An Antibody Against FliT, One Mutation at a Time

The chemical problem at this site is that it is mixed. Greasy side chains lie along its helices, positively charged lysine and arginine stand among them, and polar loops border the patch. A binder has to cover the greasy surface, answer the positive charge and meet the polar groups, all at once. The target is the flagellar protein FliT from Pantoea, and the sequence shown may be only one domain of it. The structures and the outcomes here are all computed; no change in binding has been checked by measurement.

Target, FliT: MHSQQVSINVYALAIRKLAAAHQTGEDLSDVKHQVDAVIQAMKEEMAVDKMVQIEMWGELLTILDSCSRNTAHPSWITVINHARYRVKSRKNTAVQYYRQISA

Starting antibody, heavy and light variable domains: VH: QVQLQQWGAGLLKPSETLSLTCGVYGESLGNYLWSWVRQPPGKRLEWIGEIFSIRLPLYHPSLKSRVTISLDMSKNQFSLNLTSVTAADTAVYFCARRGYDPGAPTEPWGQGTLVTVSS VL: DIQMTQSPSFVSASVGDRVTITCRASQGFDNDLAWYQQKPGKAPKLVIYAVSNLQSGVPSRFSGSGSGTEFTLTISSLQPEDFATYYCQHYLYIGSFGQGTKLEIK

Structure prediction before any mutation:
């Protein structure tokens, strides 16, 4: 059985763990590179349909927005905001492509 | 029911590589995290690391330079390699599963493997 | 690292007693906090996850509570099979465990 929410939960959990890693003292540059790798892995696993991609990025962004509201720790928020910027960029690219190929 | 069964050599000399395998029965490796935890004799449980089904490993910082956790999707197994062992690595080693859902717990656990490193 | 400190380190109690075990974290976290029961020679058995959720098959005499940096496990009426060592764990990142609380029969 396919579940879009289950697939997105793996990437969201990875990003939350990386935010906690920085909160506990791991180097920010290393954590950002790992977050970027997680987001790239999500892109590589996506369906080719751009509307589905837009939906998947949108769902991840919604989860990350909730994560930034759930804690005030600066180190955590820094990593979550980096992830949000990267996911938003991926979503915007998918939206622009969808507009180019759609009526 | 999902069952985890583990195997590997239990007696090592210093500087050797610890190598353990955990077989997963009743479910595929997909959609889960796969973890290794150890317990030195008479001491607390110590988390070693885990690997996502997307092949992203996370390791305890104190072990990061010596540890590798890998997935073998075709055999439905995951493994632990810990290089350059010393007597401090003597422990019972457990494999375990965790889900991706928020708050998902770690269960089930493997039966445990005692690894002894001679002093 | 987030350090987990349990108290007490041991409890001597009788069947029927109410027992409370405390776990303190060095930093606040999300609610990824679990309690395990471990008997000698066995793997840990999950009792409570996400602070207060009772694992399937665990008797309702077990309960968990807490938030922020302080968490508790309560056994409302101790049974003979409950004598074991109990561990807390935060499991979001490093998966740090407390040092354990040994619950012994009086």
């Amino acid at each position: 059985m396919h579940s879009q929410q289950v697939s997105i939960n793996v990437y969201a959990l990875a990003i939350r763990k990386l935010a906690a890693a920085h909160q506990t003292g791991e180097d920010l540059s290393d954590v950002k590179h790992q977050v970027d790798a997680v987001i790239q892995a999500m892109k590589e696993e996506m369906a080719v349909d751009k509307m589905v991609q837009i939906e998947m990025w949108g769902e991840l962004l919604t989860i990350l927005d909730s994560c930034s509201r759930n804690t005030a720790h600066p180190s955590w928020i820094t990593v979550i905001n980096h992830a949000r910027y990267r996911v938003k960029s991926r979503k915007n690219t998918a939206v622009q492509y969808y507009r180019q190929i759609s009526a | 029911q999902v069952q985890l069964q583990q195997w590997g050599a239990g007696l090592l000399k210093p500087s050797e590589t610890l190598s353990l395998t955990c077989g997963v029965y009743g479910e595929s490796l997909g959609n889960y995290l796969w973890s290794w935890v150890r317990q030195p004799p008479g001491k607390r449980l110590e988390w070693i690391g885990e690997i996502f089904s997307i092949r992203l490993p996370l390791y305890h910082p104190s072990l990061k330079s010596r540890v590798t956790i890998s997935l073998d999707m075709s055999k439905n197994q995951f493994s632990l390699n810990l290089t350059s062992v010393t007597a401090a690595d003597t422990a019972v080693y457990f494999c375990a599963r965790r889900g991706y859902d928020p708050g998902a717990p770690t269960e089930p656990w493997g039966q445990g493997t005692l690894v002894t490193v001679s002093s | 690292d987030i350090q987990m400190t349990q108290s007490p380190s041991f409890v001597s109690a009788s069947v029927g007693d109410r027992v409370t075990i405390t776990c303190r974290a060095s930093q606040g976290f999300d609610n990824d906090l679990a309690w395990y029961q471990q008997k000698p020679g066995k793997a840990p058995k999950l009792v409570i996850y996400a602070v207060s959720n009772l694992q399937s098959g665990v008797p309702s005499r077990f309960s968990g509570s807490g938030s922020g940096t302080e968490f508790t496990l309560t056994i409302s009426s101790l049974q003979p099979e409950d004598f074991a060592t109990y561990y807390c764990q935060h499991y979001l990142y490093i998966g740090s465990f407390g040092q354990g609380t040994k619950l012994e029969i009086k």

Numbering runs sequentially along each chain. Antibody residues are always labelled heavy-chain or light-chain, and the rest belong to the target. In the starting model, heavy-chain F52 nestles among target V10, L13, A14 and K17, while heavy-chain E50 forms a salt bridge with K17. Light-chain D30 and D32 pair with target R16, and light-chain L92 covers R16, A20 and W76. Each trial alters the reference, meaning the best design so far, and a variant predicted to be better replaces it.

Trial 1. The mutations are heavy-chain R55N in CDR-H2 and light-chain I94F in CDR-L3. Our model estimated that the pair diminished binding. Neither R55 nor N55 makes lasting contact with the target. I94 only grazes target T24, and F94 holds on to nothing. Nearby, light-chain L92 loses its contact with target W76, and losing that greasy contact may be part of the cost. The two mutations cannot be separated, and the starting design remains the reference.

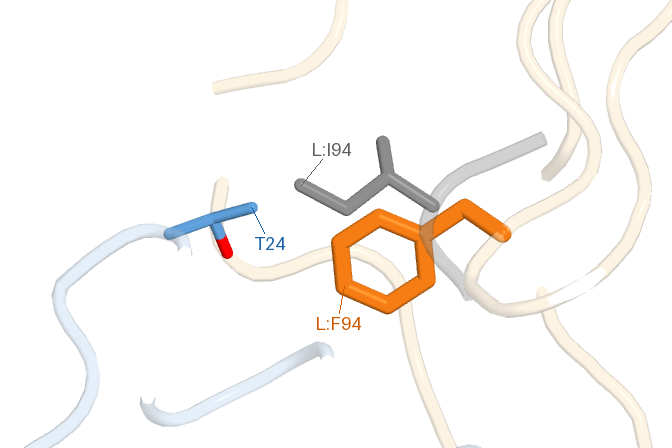
Light-chain I94F near target T24, with the old side chain in gray, the new one in orange and the target in blue. In every panel, a dashed line is a polar contact in that particular model; the text counts only contacts that most of the models share.

Trial 2. Heavy-chain Y100A, in CDR-H3, is joined by light-chain F29A, in CDR-L1. The change seems to help, according to the prediction. A100 still rests against target N9 and V10, as Y100 did, so a small side chain may be enough there. F29 had only a marginal touch on A20 and T24, and A29 has none. Elsewhere, the side chain of heavy-chain N31 now hydrogen-bonds to the backbone of target S7, and the backbone of light-chain Y93 bonds to K17. Credit is shared, and both mutations enter the reference.

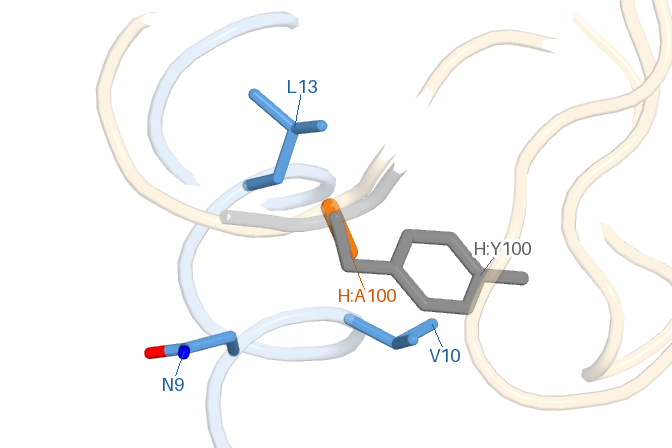
Heavy-chain Y100A beside target N9, V10 and L13.

Trial 3. The heavy-chain G103F variant, altered in CDR-H3, was built from the reference. Toward the target, it is predicted to be the weaker binder. Neither the glycine nor the phenylalanine makes lasting contact with the target, and no other contact changes. The contacts therefore do not explain the drop, though as the only mutation it must be the source. The reference keeps G103.

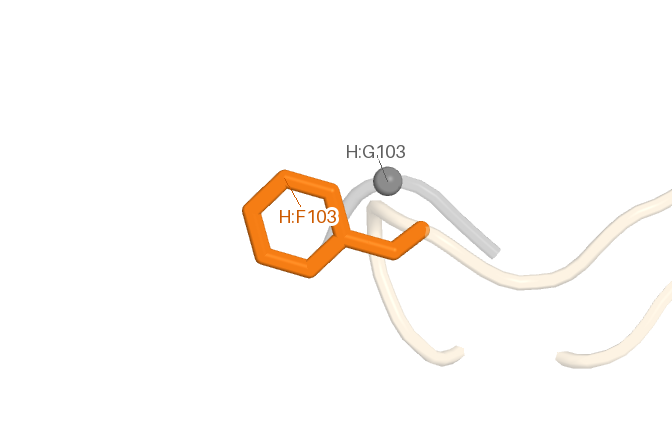
Heavy-chain G103F, with no target residue close enough to be drawn.

Trial 4. Heavy-chain G30I, in CDR-H1, probably improves binding in the model. G30 has no lasting target contact, whereas I30 lies against target Q4. A backbone-to-backbone hydrogen bond between light-chain D1 and target T24 disappears, yet the prediction still comes out ahead. The likely reason is that isoleucine offers a nonpolar surface that glycine lacks. This mutation stands alone, so the predicted gain is its own, and I30 joins the reference.

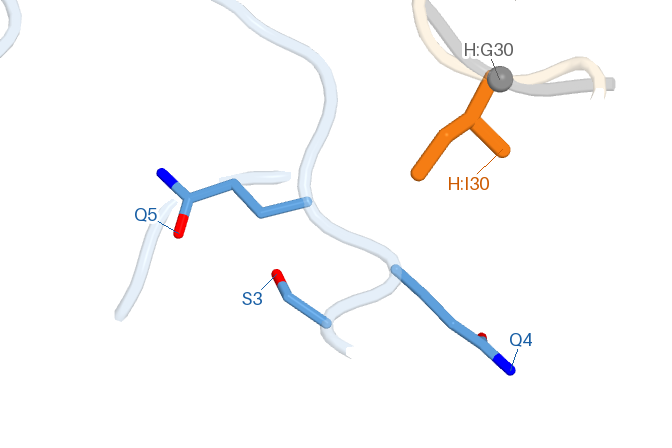
Heavy-chain G30I near target S3, Q4 and Q5.

Trial 5. Three mutations come together: heavy-chain Y32P in CDR-H1, and light-chain A29F and D30P in CDR-L1. The change is predicted to help binding. Y32 had only brushed target V10, and P32 does not reach the target. F29, like A29, finds no firm partner. D30 had a marginal touch on R16 and W76, while P30 sits squarely against W76, where a nonpolar side chain may suit the aromatic ring better than a charged one. The backbone of light-chain G28 also gains a hydrogen bond to target Q23. On the other side of the ledger, heavy-chain L58 leaves K17 and light-chain Y93 loses its hydrogen bond to E26. No single mutation can claim the gain, and all three are carried forward.

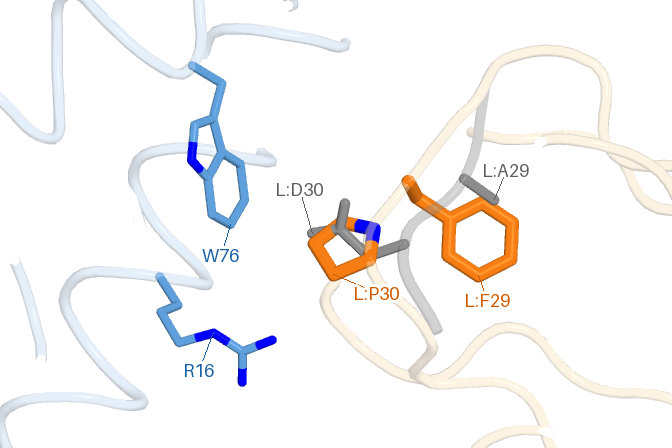
Light-chain D30P and A29F near target R16 and W76.

Trial 6. The set is heavy-chain S28Q in CDR-H1, R55N in CDR-H2 and P105L in CDR-H3. Our model estimated that it diminished binding by a large margin. S28 hydrogen-bonds to target Q4, but Q28 manages only a slight touch on M1. Positions 55 and 105 have no lasting target contact before or after. Heavy-chain N31 comes away from S7, and both L33 and F52 come away from L13. That loss of greasy contact may contribute, but the three mutations cannot be told apart. The reference is unchanged.

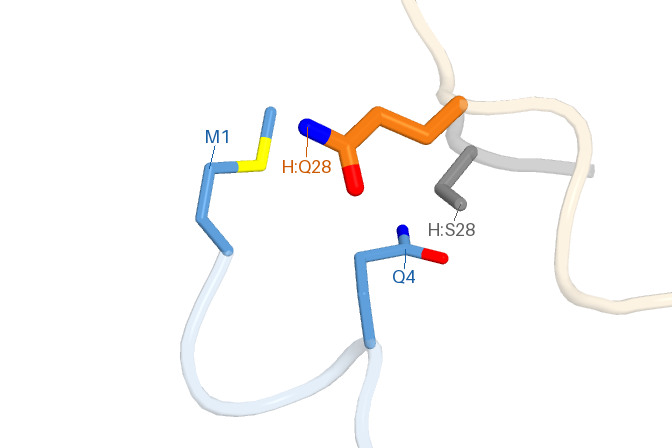
Heavy-chain S28Q near target M1 and Q4, with the old binder laid onto the new pose.

Trial 7. Heavy-chain I54P, in CDR-H2, is paired with light-chain I94F, in CDR-L3. The change seems to hurt, by prediction. I54 packs among target V6, V10 and Y11, and P54 keeps none of these partners. F94 does find A21, where I94 had no firm contact. Heavy-chain L56 and L58 pick up V38 and K17, but F52 leaves L13. Losing isoleucine's greasy contacts is a plausible cause, though I94F came along with it. The reference keeps both isoleucines.

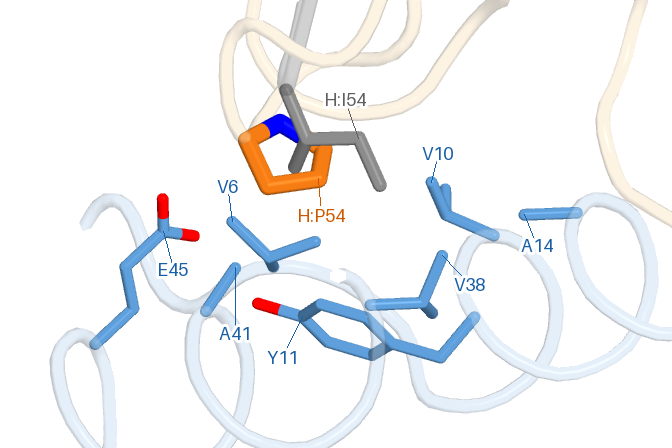
Heavy-chain I54P among target V6, V10, Y11, A14, V38, A41 and E45.

Trial 8. A variant with light-chain N31L, in CDR-L1, and I94F, in CDR-L3, was built from the reference. Toward the target, it is predicted to be neither stronger nor weaker. Position 31 of the light chain has no lasting target contact as asparagine or as leucine. F94 gains only a light brush with T24 and E26. With so little altered at the interface, a level result is unsurprising, and the reference stands.

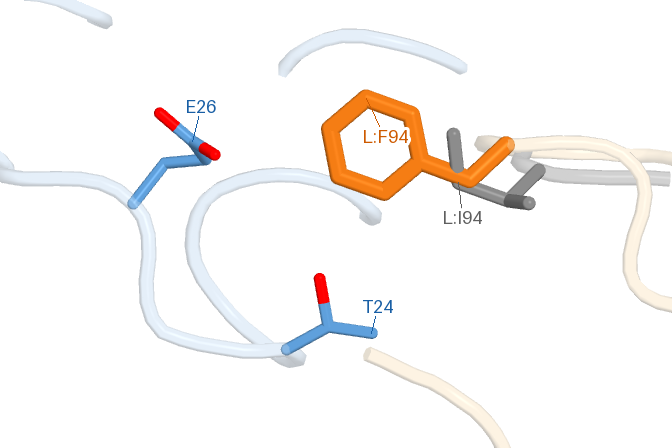
Light-chain I94F near target T24 and E26.

Trial 9. Heavy-chain S28Q, in CDR-H1, is combined with light-chain Y93F and I94F, both in CDR-L3. Together they probably make no difference to binding, as modelled. S28 gives up its hydrogen bond to target Q4, and Q28 only skims that residue. Y93 lies on A20 and A21, while F93 lies on A20, Q23 and T24. F94 settles on A21 and E26. Heavy-chain K64 gains a salt bridge with E26, but I54 loses V10 and the backbone of light-chain G28 loses its bond to Q23. Gains and losses may simply offset each other. The reference is kept.

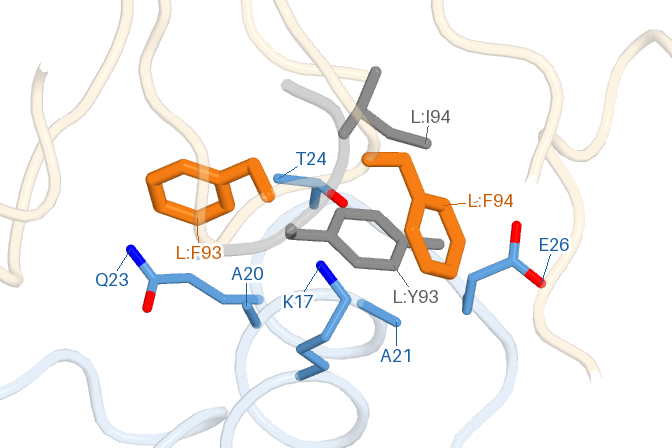
Light-chain Y93F and I94F near target K17, A20, A21, Q23, T24 and E26.

Trial 10. The mutations are heavy-chain E50A, in CDR-H2, and A100N, in CDR-H3. The change is predicted to hurt binding. E50 forms a salt bridge with target K17, and A50 has no lasting contact at all. N100 keeps the same neighbors as A100, N9 and V10. Light-chain P30 also leaves W76, and L92 leaves R16. Removing a negative charge that faces a lysine is a likely cost, although A100N may share in it. Neither mutation is adopted.

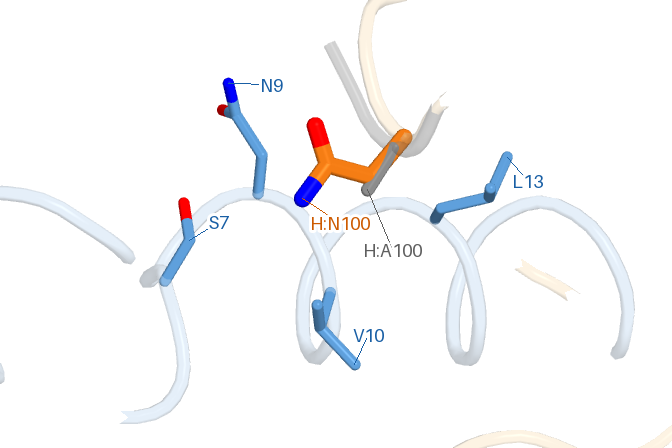
Heavy-chain A100N near target S7, N9, V10 and L13.

Trial 11. Heavy-chain P102L, in CDR-H3, is tested with light-chain D32E, in CDR-L1. Our model estimated that the pair did not change binding. P102 had a faint touch on target N9, while L102 packs against R16. D32 and E32 both form a salt bridge with R16, so the essential charge pairing survives, which may be why the prediction holds level. The reference keeps P102 and D32.

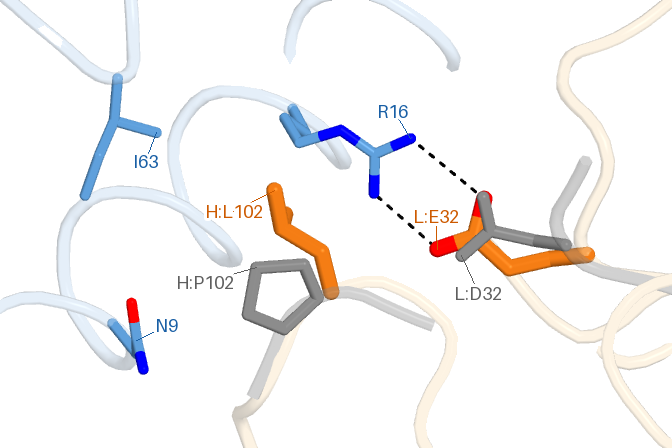
Light-chain D32E and heavy-chain P102L near target N9, R16 and I63.

Trial 12. Heavy-chain I30G, in CDR-H1, comes with A100T, in CDR-H3. The change seems to hurt, and the predicted loss is large. I30 covers target Q4, Q5 and V6, but G30 only grazes V6. T100 keeps N9 and V10 and even adds L13. Heavy-chain N31 parts from S7, I54 from V10, and light-chain P30 from W76. Stripping away the isoleucine's nonpolar surface probably matters, but A100T cannot be cleared. The reference is retained.

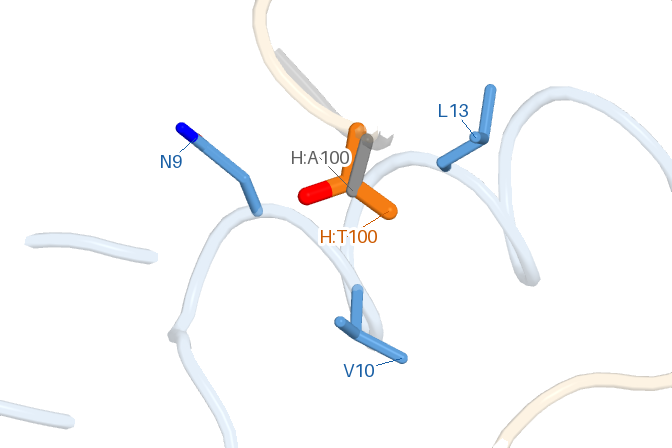
Heavy-chain A100T near target N9, V10 and L13.

Trial 13. A variant with heavy-chain S53R, in CDR-H2, and light-chain L92P, in CDR-L3, was built from the reference. Toward the target, it is predicted to be much the weaker binder. R53 gains a salt bridge with target E45, where S53 had only skimmed V6. L92 covers R16, A20 and W76, and P92 keeps nothing but the backbone hydrogen bond to K17. Heavy-chain I54 also shifts from V6 and V10 to A41. The lost greasy cover may outweigh the new charge pair, though the mutations are not separated. Both are dropped.

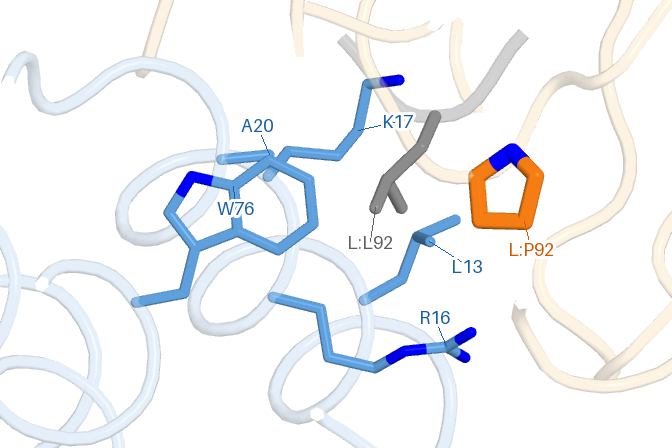
Light-chain L92P near target L13, R16, K17, A20 and W76.

Trial 14. Heavy-chain N31H, in CDR-H1, and light-chain G28S, in CDR-L1, probably impair binding, as modelled. The side chain of N31 hydrogen-bonds to the backbone of target S7 and rests on S7 and V10, whereas H31 has just a slight touch on V10. S28 keeps the backbone hydrogen bond to Q23 that G28 makes. Heavy-chain F52 also loses V10. The missing polar contact at S7 is a reasonable suspect, and the reference keeps N31 and G28.

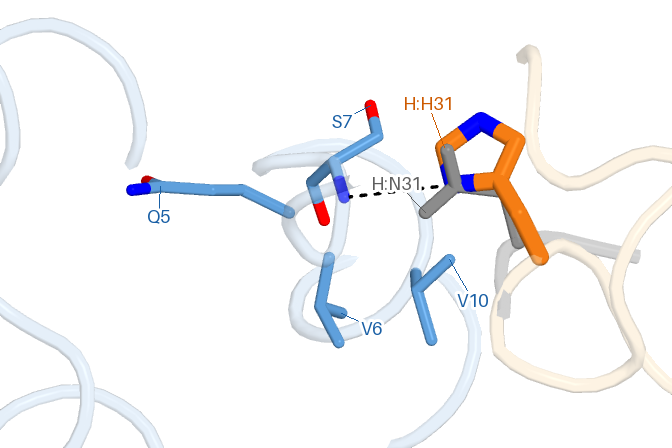
Heavy-chain N31H near target Q5, V6, S7 and V10.

Trial 15. Heavy-chain R55N, in CDR-H2, is joined by light-chain Y93F, in CDR-L3. The change is predicted to help binding. Position 55 has no lasting target contact in either form. F93 moves from A20 and A21 onto A20, Q23 and T24. Heavy-chain E50 and L58 both pack against K17, and I54 exchanges V10 for V38. The broader contact around K17 may help, but the contacts do not show which mutation deserves credit. Both enter the reference.

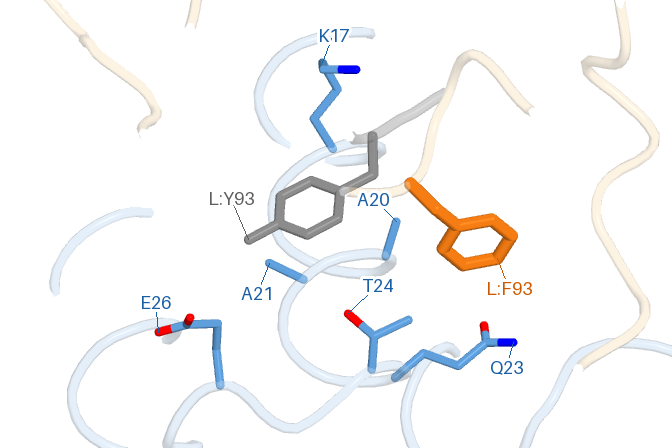
Light-chain Y93F near target K17, A20, A21, Q23, T24 and E26.

Trial 16. The mutations are heavy-chain I30G in CDR-H1, I54P in CDR-H2 and P105L in CDR-H3. Our model estimated that together they diminished binding severely. I30 had covered target Q4, Q5 and V6, and I54 had covered V6, Y11 and V38; G30 and P54 hold none of these. Position 105 has no lasting contact either way. N31 loses its hydrogen bond to S7, and F52 loses L13. Giving up two nonpolar side chains at once is a likely reason, though the shares are unknown. The reference is unchanged.

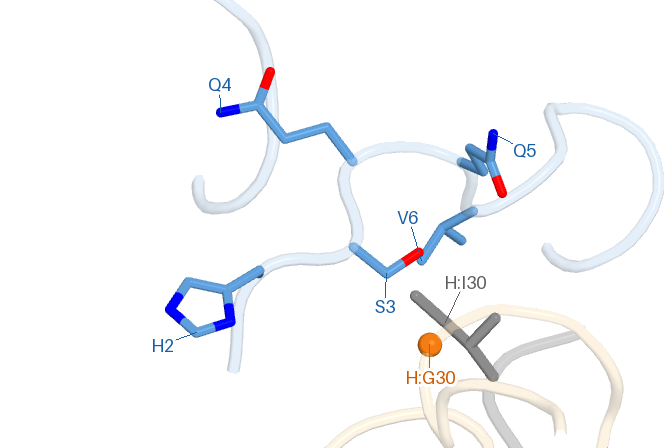
Heavy-chain I30G near target H2, S3, Q4, Q5 and V6.

The overall best design is therefore the one adopted in Trial 15, predicted to bind far better than the starting antibody. It differs from the start by heavy-chain G30I, Y32P, R55N and Y100A, and light-chain D30P and Y93F.

Best design, heavy and light variable domains: VH: QVQLQQWGAGLLKPSETLSLTCGVYGESLINPLWSWVRQPPGKRLEWIGEIFSINLPLYHPSLKSRVTISLDMSKNQFSLNLTSVTAADTAVYFCARRGADPGAPTEPWGQGTLVTVSS VL: DIQMTQSPSFVSASVGDRVTITCRASQGFPNDLAWYQQKPGKAPKLVIYAVSNLQSGVPSRFSGSGSGTEFTLTISSLQPEDFATYYCQHYLFIGSFGQGTKLEIK

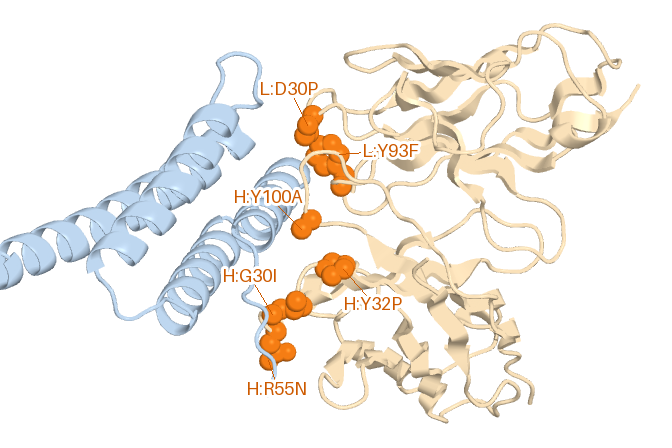
The whole final complex, with FliT in pale blue, the antibody in pale orange and the side chains that differ from the start as orange spheres.

What does this target want from a binder? The predictions favor nonpolar side chains over the greasy helical surface. Isoleucine at heavy-chain 30 has the clearest support, because it was tested alone against glycine. Isoleucine at heavy-chain 54 and leucine at light-chain 92 also look valuable, since proline at either appears only in weaker variants, though always with other mutations. Heavy-chain F52 sits at the center of the patch but was never varied.

The predictions also favor negative charge facing the target's K17 and R16, from heavy-chain E50 and light-chain D32. Glutamate seems tolerated at light-chain 32. Heavy-chain N31 suits the polar edge at S7. At heavy-chain 100, alanine appears in the better designs, while asparagine and threonine appear only in weaker combinations. Proline at light-chain 30 and phenylalanine at 93 fit the best model, but neither was isolated.

As for what to avoid, phenylalanine at heavy-chain 103 is predicted to weaken binding by itself. Leucine at heavy-chain 105 appears only in much weaker combinations, without a contact to explain it. Phenylalanine at light-chain 94 never accompanies a gain, even when it finds new contacts. Heavy-chain R55N appears in both better and worse variants, so its own effect remains open.